The target is ferredoxin from Bacillales.

Target sequence: MAKYTWVDQETCIACGACGETAPDIFDYDEEGISYVILDNNSGECQVPEEFEDDLEDAHDGCPTSSIKVSEEPFGKAEKAS

Starting minibinder sequence: SPEEEDALLERNIRNLRAMIAIAEAIAELGVSFDEMFRRYGSDPLLRRFIRYVRRHPHEIRRVIRKMKRVLRFLLRRRRRRRRRNQ

In silico complex, binder last:
Amino acid sequence: MAKYTWVDQETCIACGACGETAPDIFDYDEEGISYVILDNNSGECQVPEEFEDDLEDAHDGCPTSSIKVSEEPFGKAEKAS
Amino acid sequence: SPEEEDALLERNIRNLRAMIAIAEAIAELGVSFDEMFRRYGSDPLLRRFIRYVRRHPHEIRRVIRKMKRVLRFLLRRRRRRRRRNQ
Repeated sequence: MAKYTWVDQETCIACGACGETAPDIFDYDEEGISYVILDNNSGECQVPEEFEDDLEDAHDGCPTSSIKVSEEPFGKAEKAS
Repeated sequence: SPEEEDALLERNIRNLRAMIAIAEAIAELGVSFDEMFRRYGSDPLLRRFIRYVRRHPHEIRRVIRKMKRVLRFLLRRRRRRRRRNQ
């Protein structure tokens, strides 16, 4: 199944866990807020299958549930808070 | 760089400790959100965190548990890095 991911940067608390757990998927901006490297946090590109276990670990470990996972690309309505 | 990674790790640990303390003050001691904003609201990250907790007050204990788990993970990571650098 295809997996897509997006960080809700409004709720991210910059804890640093996701980039340690899934370094090929997530990096941080200058304020420490997480973003998806692959698609610059658009949520529109499929996560490579080889990183899907890391993605699930990062999703499960996020204290504020800011890492979102879907089987379909994220749309504009889903990203509006 | 290893120096930038170490600095980020230390910043993340510091911030997590502060956020845990804030959340525990609210959840266990009944300190108001207004007081937490007054004490910590000049820090953009801590203000964002207090806002999150205010909007999700029923999740505060779950958030505390997860943040403590993350903190333990980061502390183990820091110990590993320090041993490699010796």

All structures and binding outcomes here are computed, and none has been measured in an experiment.

Design 1 makes the substitution p.Asn12His in the binder's first helix, where the asparagine rests against target Cys15. Predicted binding is essentially unchanged, and the starting sequence remains the current lead. The histidine keeps that contact and also reaches target Gly16 and Tyr28, but the wider footprint brings no evident benefit.

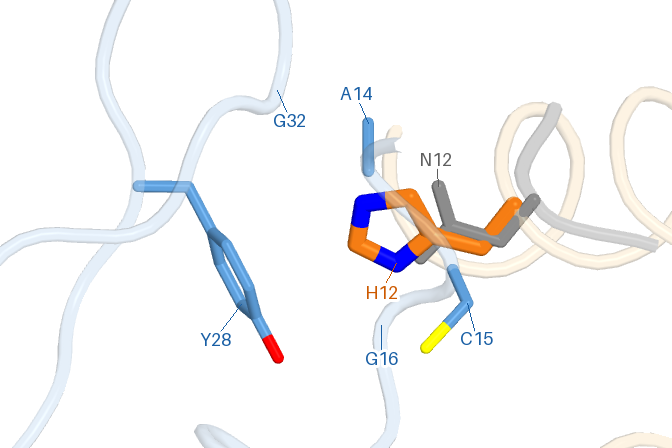
Binder p.Asn12His near target Cys15, Gly16 and Tyr28, with the old side chain gray, the new one orange and target residues blue. The close-ups each come from a single predicted structure, whose polar contacts are dashed; the text goes by what most predictions agree on, which may be fewer bonds.

Design 2 introduces p.Met67Arg in helix 4, replacing a methionine that lies against target Ile13 and Pro63. The predicted loss is large, and the substitution is dropped. No reliable bound arrangement emerges. A charged group is probably costly to bury against these nonpolar side chains.

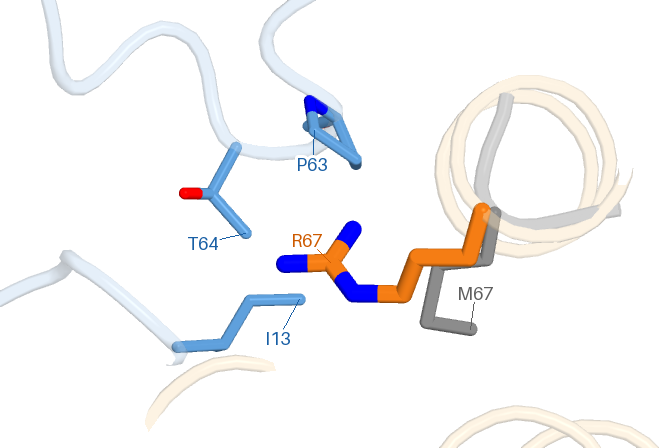
Binder p.Met67Arg laid onto the earlier pose, beside target Ile13, Pro63 and Thr64.

Design 3 combines p.Met19Tyr, p.Leu45Ala, p.Val63Phe and p.Arg77Lys. In the current lead, Met19 contacts target Ile13, Leu45 covers target Ile13 and Ala14, Val63 grazes target Pro63, and Arg77 forms a salt bridge with target Glu20. Computed binding goes down, so the set is discarded. The binder's placement is uncertain. The added rings may crowd the interface, though no single substitution can be blamed.

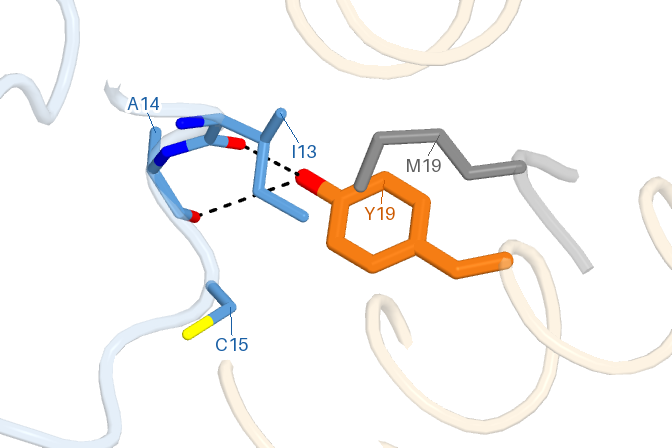
Binder p.Met19Tyr with target Ile13, Ala14 and Cys15.

Design 4 carries p.Leu74Phe in helix 4, where the leucine only brushes target Cys15, Gly16 and Glu20. Predicted binding is improved, and this becomes the current lead. The phenylalanine settles against target Gly16 and Glu20. Glycine leaves its backbone exposed, and a broad ring plausibly covers that surface better. Elsewhere, binder Asn12 and Leu16 loosen from target Cys15, and binder Val70 from target Pro63.

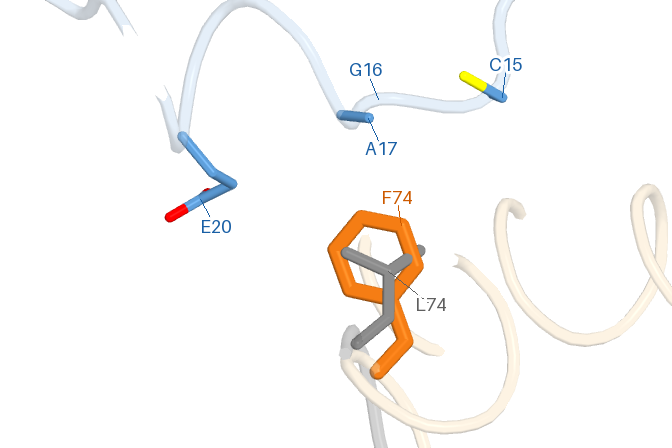
Binder p.Leu74Phe with target Cys15, Gly16, Ala17 and Glu20.

Design 5 tests p.Tyr52Ser in helix 3. The tyrosine lies across target Thr11 and Thr64 and hydrogen-bonds to the latter's backbone. The modelled interaction gets weaker, so tyrosine stays. Serine scarcely reaches either threonine, and binder Leu45 loses its contact with target Ala14. A hydroxyl on so short a side chain apparently cannot stand in for the ring.

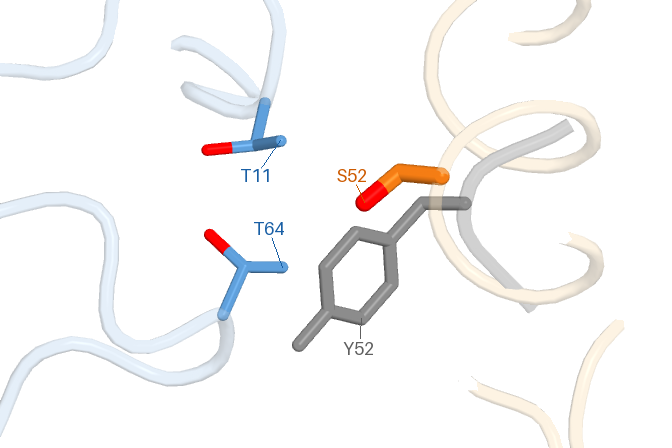
Binder p.Tyr52Ser with target Thr11 and Thr64.

Design 6 brings together p.Leu16Tyr, p.Arg48Ala, p.Phe74Val and p.Arg77Gly. Beforehand, Leu16 grazes target Cys15, Arg48 hydrogen-bonds to the target Gln9 backbone, Phe74 covers target Gly16 and Glu20, and Arg77 pairs with that glutamate. Predicted binding is sharply reduced, and the current lead stands. In a shifted pose, Tyr16 bonds to the backbone of target Cys15 and Ala17, Ala48 meets target Ile13, Val74 touches only target Glu20, and Gly77 has no lasting contact. The new bonds seem not to repay the loss of the arginines and the ring.

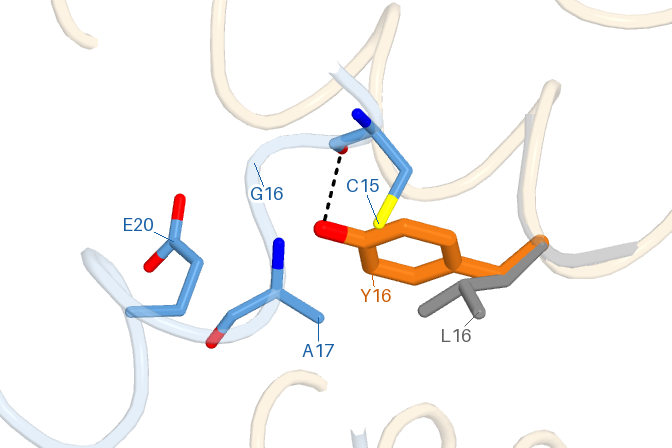
Binder p.Leu16Tyr near target Cys15 and Ala17, with the old binder laid onto the new pose.

Design 7 places p.Ile64Thr in helix 4, at a position without persistent target contact. The substitution is predicted to be tolerated but is not kept. Threonine also stays clear of the target, which probably explains why its polarity matters little.

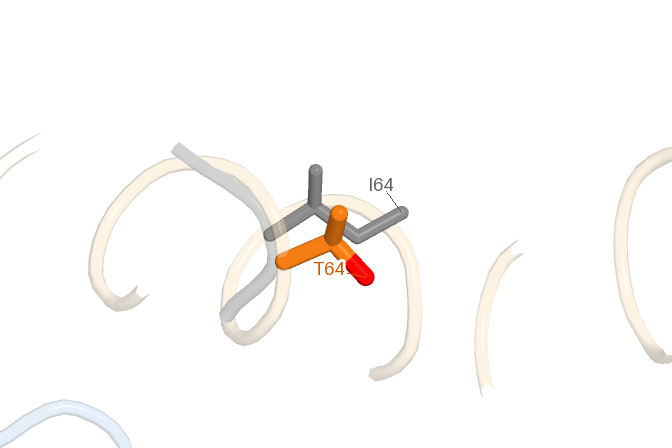
Binder p.Ile64Thr, with no target residue close enough to draw.

Design 8 contains p.Leu45Lys, p.Arg48Tyr, p.Met67Ile and p.Phe74Thr. On the target, the leucine contacts Ile13 and Ala14, the arginine Gln9, the methionine Ile13 and Pro63, and the phenylalanine Gly16 and Glu20. Computed binding falls steeply, and none is retained. The complex cannot be modelled with confidence. Disturbing several packing sites and a backbone bond at once is a likely cause.

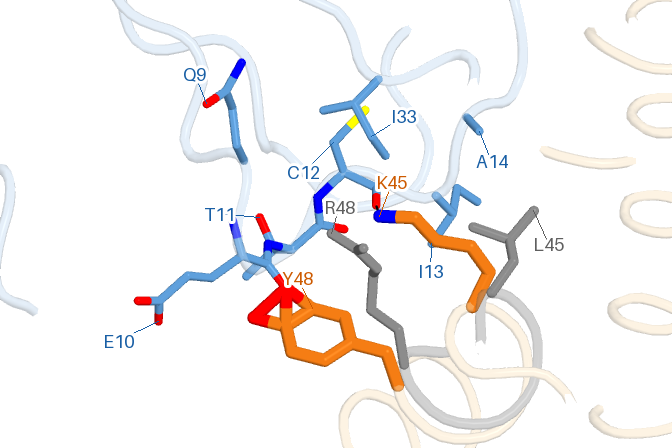
Binder p.Arg48Tyr and p.Leu45Lys with target Gln9 through Ala14 and Ile33.

Design 9 applies p.Leu45Glu, p.Arg48Lys, p.Tyr52Gln and p.Lys66Arg. The original helix 3 residues engage target Gln9, Thr11, Ile13, Ala14 and Thr64, while Lys66 bonds to the target Asp60 backbone and leans on target Pro63. The result is a predicted loss, leaving the current lead in place. The binder docks differently: Glu45 grazes target Asp60, Lys48 bonds to target Thr21, and Gln52 to target Glu20. Arg66 now bonds to the backbone of target Gln9, Glu10 and Cys12, suggesting that this loop suits an arginine.

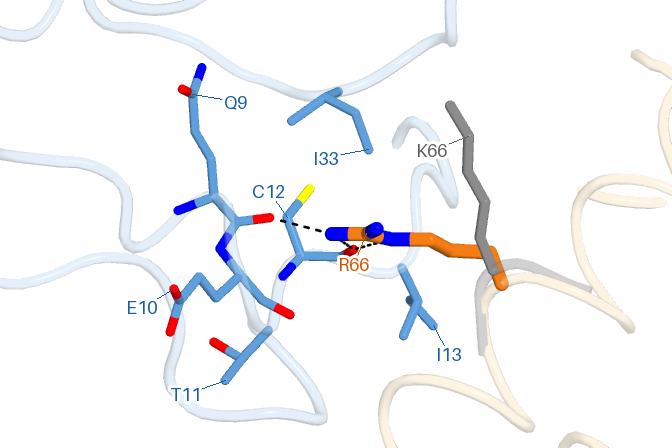
Binder p.Lys66Arg near target Gln9, Glu10, Cys12, Ile13 and Ile33, with the old binder laid onto the new pose.

Design 10 makes p.Glu28Asn in helix 1, where the glutamate has no stable partner on the target. Computed binding holds about level, and the substitution is set aside. Asparagine finds no partner either, so the charge here appears unimportant.

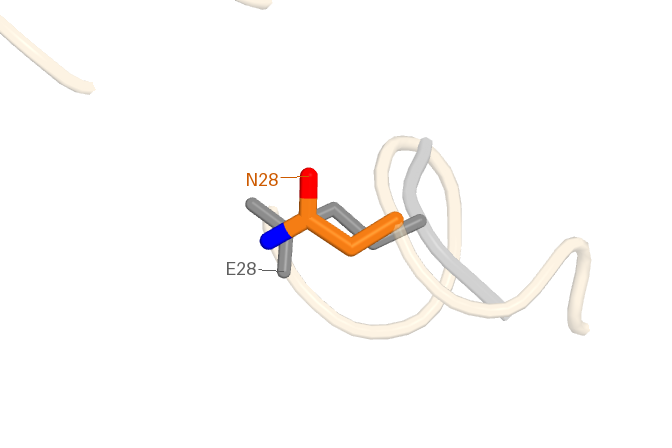
Binder p.Glu28Asn, with no target residue within drawing range.

Design 11 groups p.Arg11His, p.Asn12Leu, p.Leu45Trp and p.Arg48Phe. Binder Arg11 skims target Glu30 and Gly32, and Asn12 skims target Ala14 through Gly16. Leu45 sits on target Ile13 and Ala14, and Arg48 bonds to target Gln9. The combination is predicted to be severely damaging and is dropped. No dependable pose results. The bulky rings may crowd the target loop, and phenylalanine cannot supply arginine's side-chain hydrogen bonds.

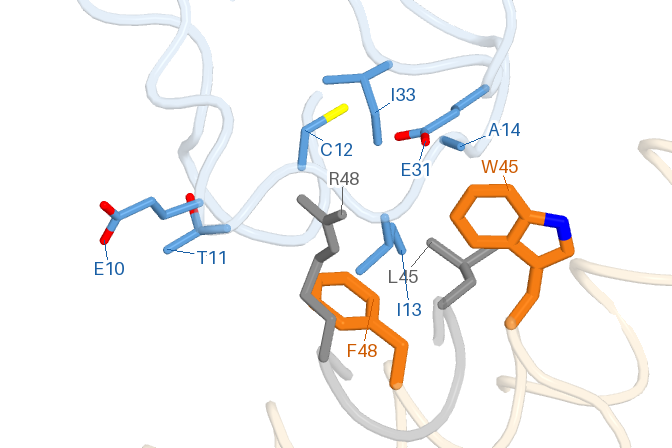
Binder p.Arg48Phe and p.Leu45Trp with target Glu10 through Ala14, Glu31 and Ile33.

Design 12 tests p.Leu45Val in helix 3, at the leucine resting on target Ile13 and Ala14. The modelled interaction gets stronger, making this the current lead. Valine itself only skims target Ile13 and Glu31. However, binder Met19 gains target Cys15, Arg48 adds a bond to the target Cys12 backbone, and Tyr52 gains target Ile13 while giving up its hydrogen bond to target Thr64. The shorter side chain may let its neighbours seat more closely.

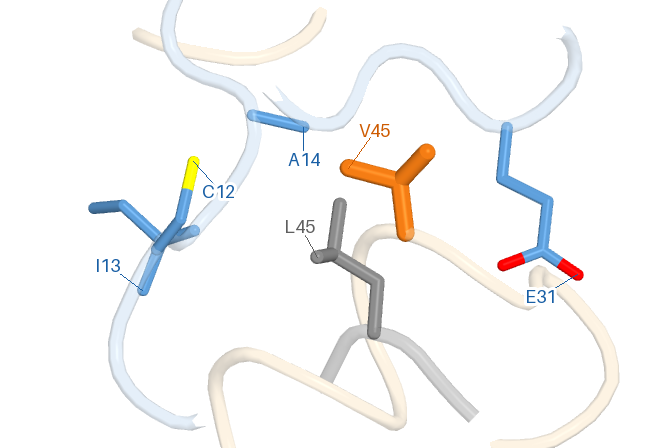
Binder p.Leu45Val with target Cys12, Ile13, Ala14 and Glu31.

Design 13 introduces p.Arg48Ala alone. The arginine bonds to the backbone of target Gln9 and Cys12 and lies against target Ile33. A large predicted loss follows, so arginine stays. The variant has no trustworthy placement, consistent with arginine anchoring the binder by donating hydrogen bonds to backbone carbonyls, which a methyl group cannot do.

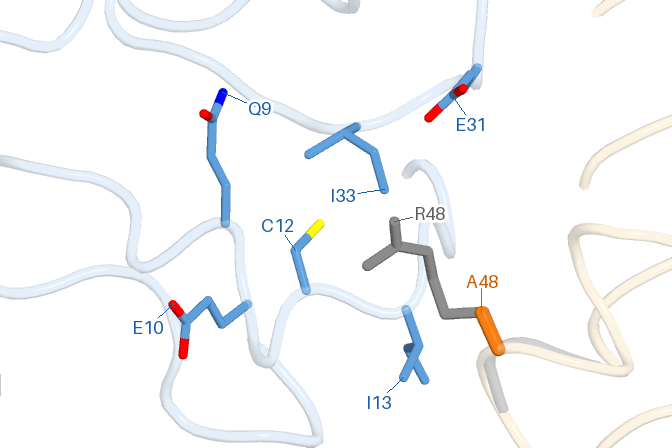
Binder p.Arg48Ala laid onto the earlier pose, near target Gln9, Cys12 and Ile33.

Design 14 puts p.Asn12His into the current lead, whose asparagine lightly touches target Ala14, Cys15 and Gly16. Predicted binding is about the same, and the substitution is not adopted. Histidine again rests against target Cys15, Gly16 and Tyr28, without those contacts yielding an advantage.

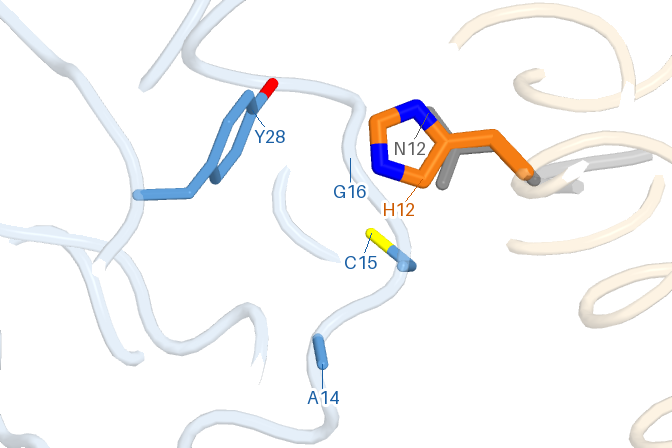
Binder p.Asn12His with target Ala14, Cys15, Gly16 and Tyr28.

Design 15 carries p.Met67Leu, at the methionine contacting target Pro63. Predicted binding is reduced, and methionine is retained. Leucine still meets the proline, but binder Val63 and Val70 lose it, and binder Met19 loses target Cys15. Nonpolar character alone seems insufficient: methionine's flexible, unbranched shape probably lets the surrounding residues fit.

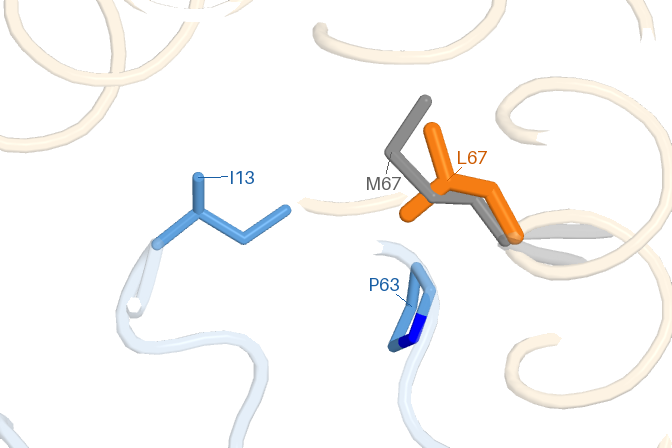
Binder p.Met67Leu with target Ile13 and Pro63.

Design 16 combines p.Leu16Arg, p.Tyr52Phe, p.Phe73Met and p.Arg77Leu. Leu16 brushes target Cys15, Tyr52 covers target Thr11, Ile13 and Thr64, and Phe73 and Arg77 both engage target Glu20. The modelled interaction gets much weaker, and the set is discarded. Arg16 bonds to the target Cys15 backbone, Phe52 keeps only the threonines, and Met73 contacts target Ala17 and Glu20. Leu77 cannot form the salt bridge, a plausible contributor that is not isolated here.

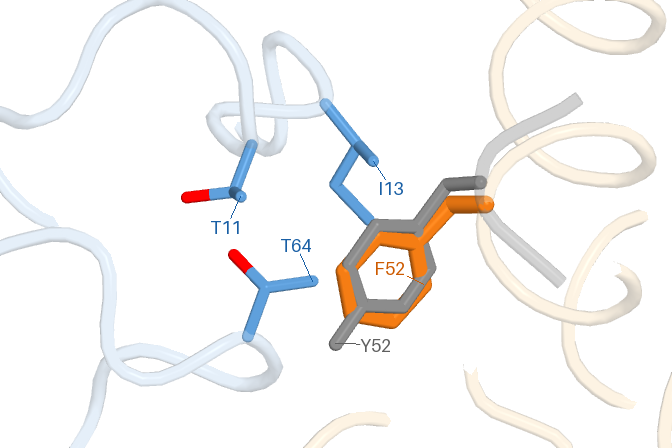
Binder p.Tyr52Phe with target Thr11, Ile13 and Thr64.

Design 17 contains p.Glu5Lys, p.Asn12His, p.Ala23Gly and p.Arg80Glu. Asn12 grazes target Ala14 through Gly16, and the others make no sustained target contact. Computed binding goes up, and all four enter the current lead. His12 lies against target Cys15, Gly16 and Tyr28, while Lys5, Gly23 and Glu80 remain off the interface. Since histidine alone is neutral, the contacts do not explain the gain. Altered charge distribution or helix packing might contribute.

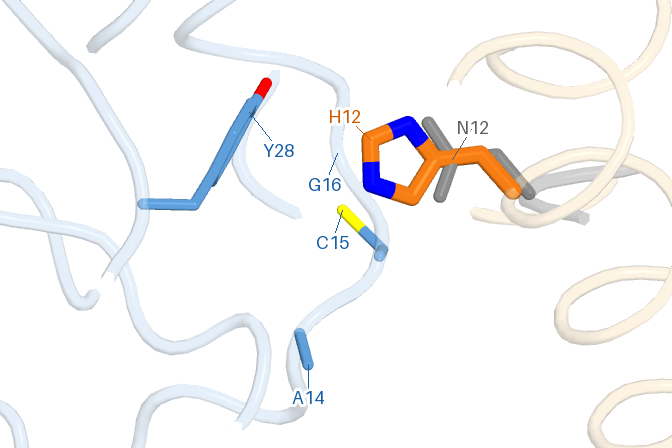
Binder p.Asn12His beside target Ala14, Cys15, Gly16 and Tyr28.

Design 18 makes p.Met19Val in helix 1, where the methionine spans target Ile13 and Cys15. The substitution is predicted to be highly damaging and is not kept. Valine hardly reaches target Ile13 and is probably too short for this site. Binder Tyr52 also loses that isoleucine, and binder Arg81 its salt bridge to target Glu20. New packing by binder Leu16, Val45 and Arg48 does not compensate.

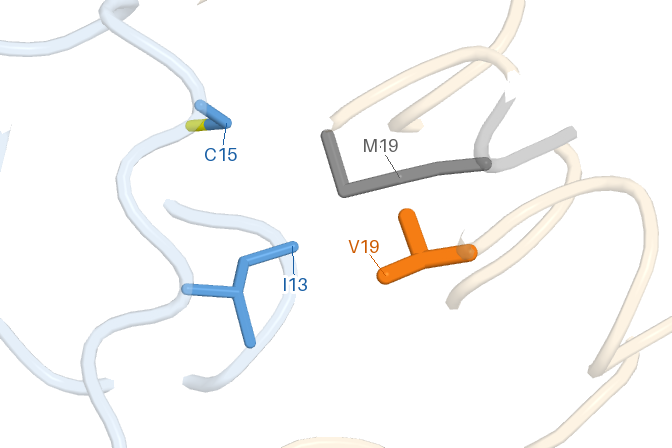
Binder p.Met19Val with target Ile13 and Cys15.

Design 19 joins p.Glu3Ala, p.Met19Lys, p.Leu29Arg and p.Arg83Ala. Of the replaced residues, only Met19 consistently touches the target, at Ile13 and Cys15. Predicted binding is effectively unchanged, so the current lead stands. Lys19 hydrogen-bonds to the backbone of target Ile13 and Ala14, while binder Met67 loses target Ile13. Lysine may preserve methionine's reach while trading packing for polar bonds, although the accompanying substitutions could mask a cost.

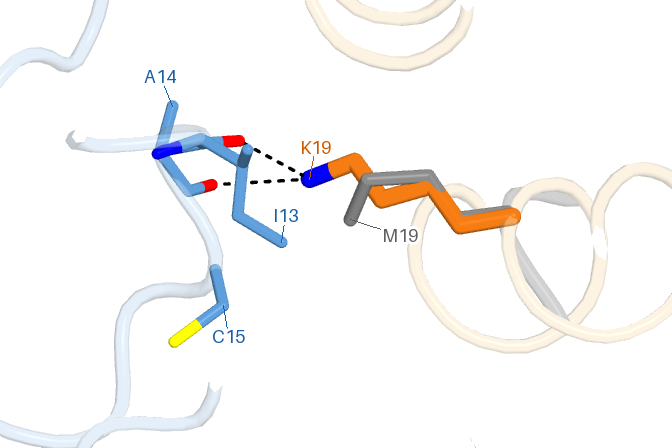
Binder p.Met19Lys with target Ile13, Ala14 and Cys15.

The best overall is design 17, which carries p.Glu5Lys, p.Asn12His, p.Ala23Gly, p.Leu45Val, p.Leu74Phe and p.Arg80Glu. Its predicted binding is greatly improved over the start, and its interface is modelled with confidence.

Final sequence: SPEEKDALLERHIRNLRAMIAIGEAIAELGVSFDEMFRRYGSDPVLRRFIRYVRRHPHEIRRVIRKMKRVLRFFLRRRRERRRRNQ

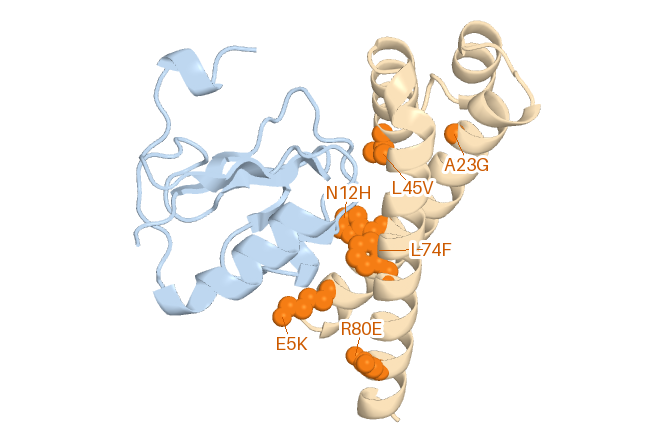
The final complex, with the target pale blue, the binder pale orange and side chains that differ from the start as orange spheres.

The predictions favor a binder that surrounds target Ile13 and neighbouring Cys15 and Pro63 with well-fitted side chains. Binder Met19, Phe49, Tyr52 and Met67 enclose the isoleucine. Positions 19 and 67 appear to need long, flexible, unbranched residues, with methionine favored at 67 and lysine tolerated at 19 in one combination. Position 52 favors tyrosine's ring against target Thr11 and Thr64. Arginine is favored at 48, where it bonds to the target loop's backbone, and compact valine is preferred to leucine at 45.

Along helix 4, the models favor phenylalanine at 74 over target Gly16, Ala17 and Glu20. Binder Phe73, Arg77 and Arg81 also engage that glutamate, and Lys66 bonds to the target Asp60 backbone, though none of these is tested alone. The predictions argue against short side chains at 19, 48 or 52, against charge or branching at 67, and, less certainly, against combinations that place bulk or charge at 45. Extra contacts, like those of binder His12, do not by themselves ensure stronger predicted binding.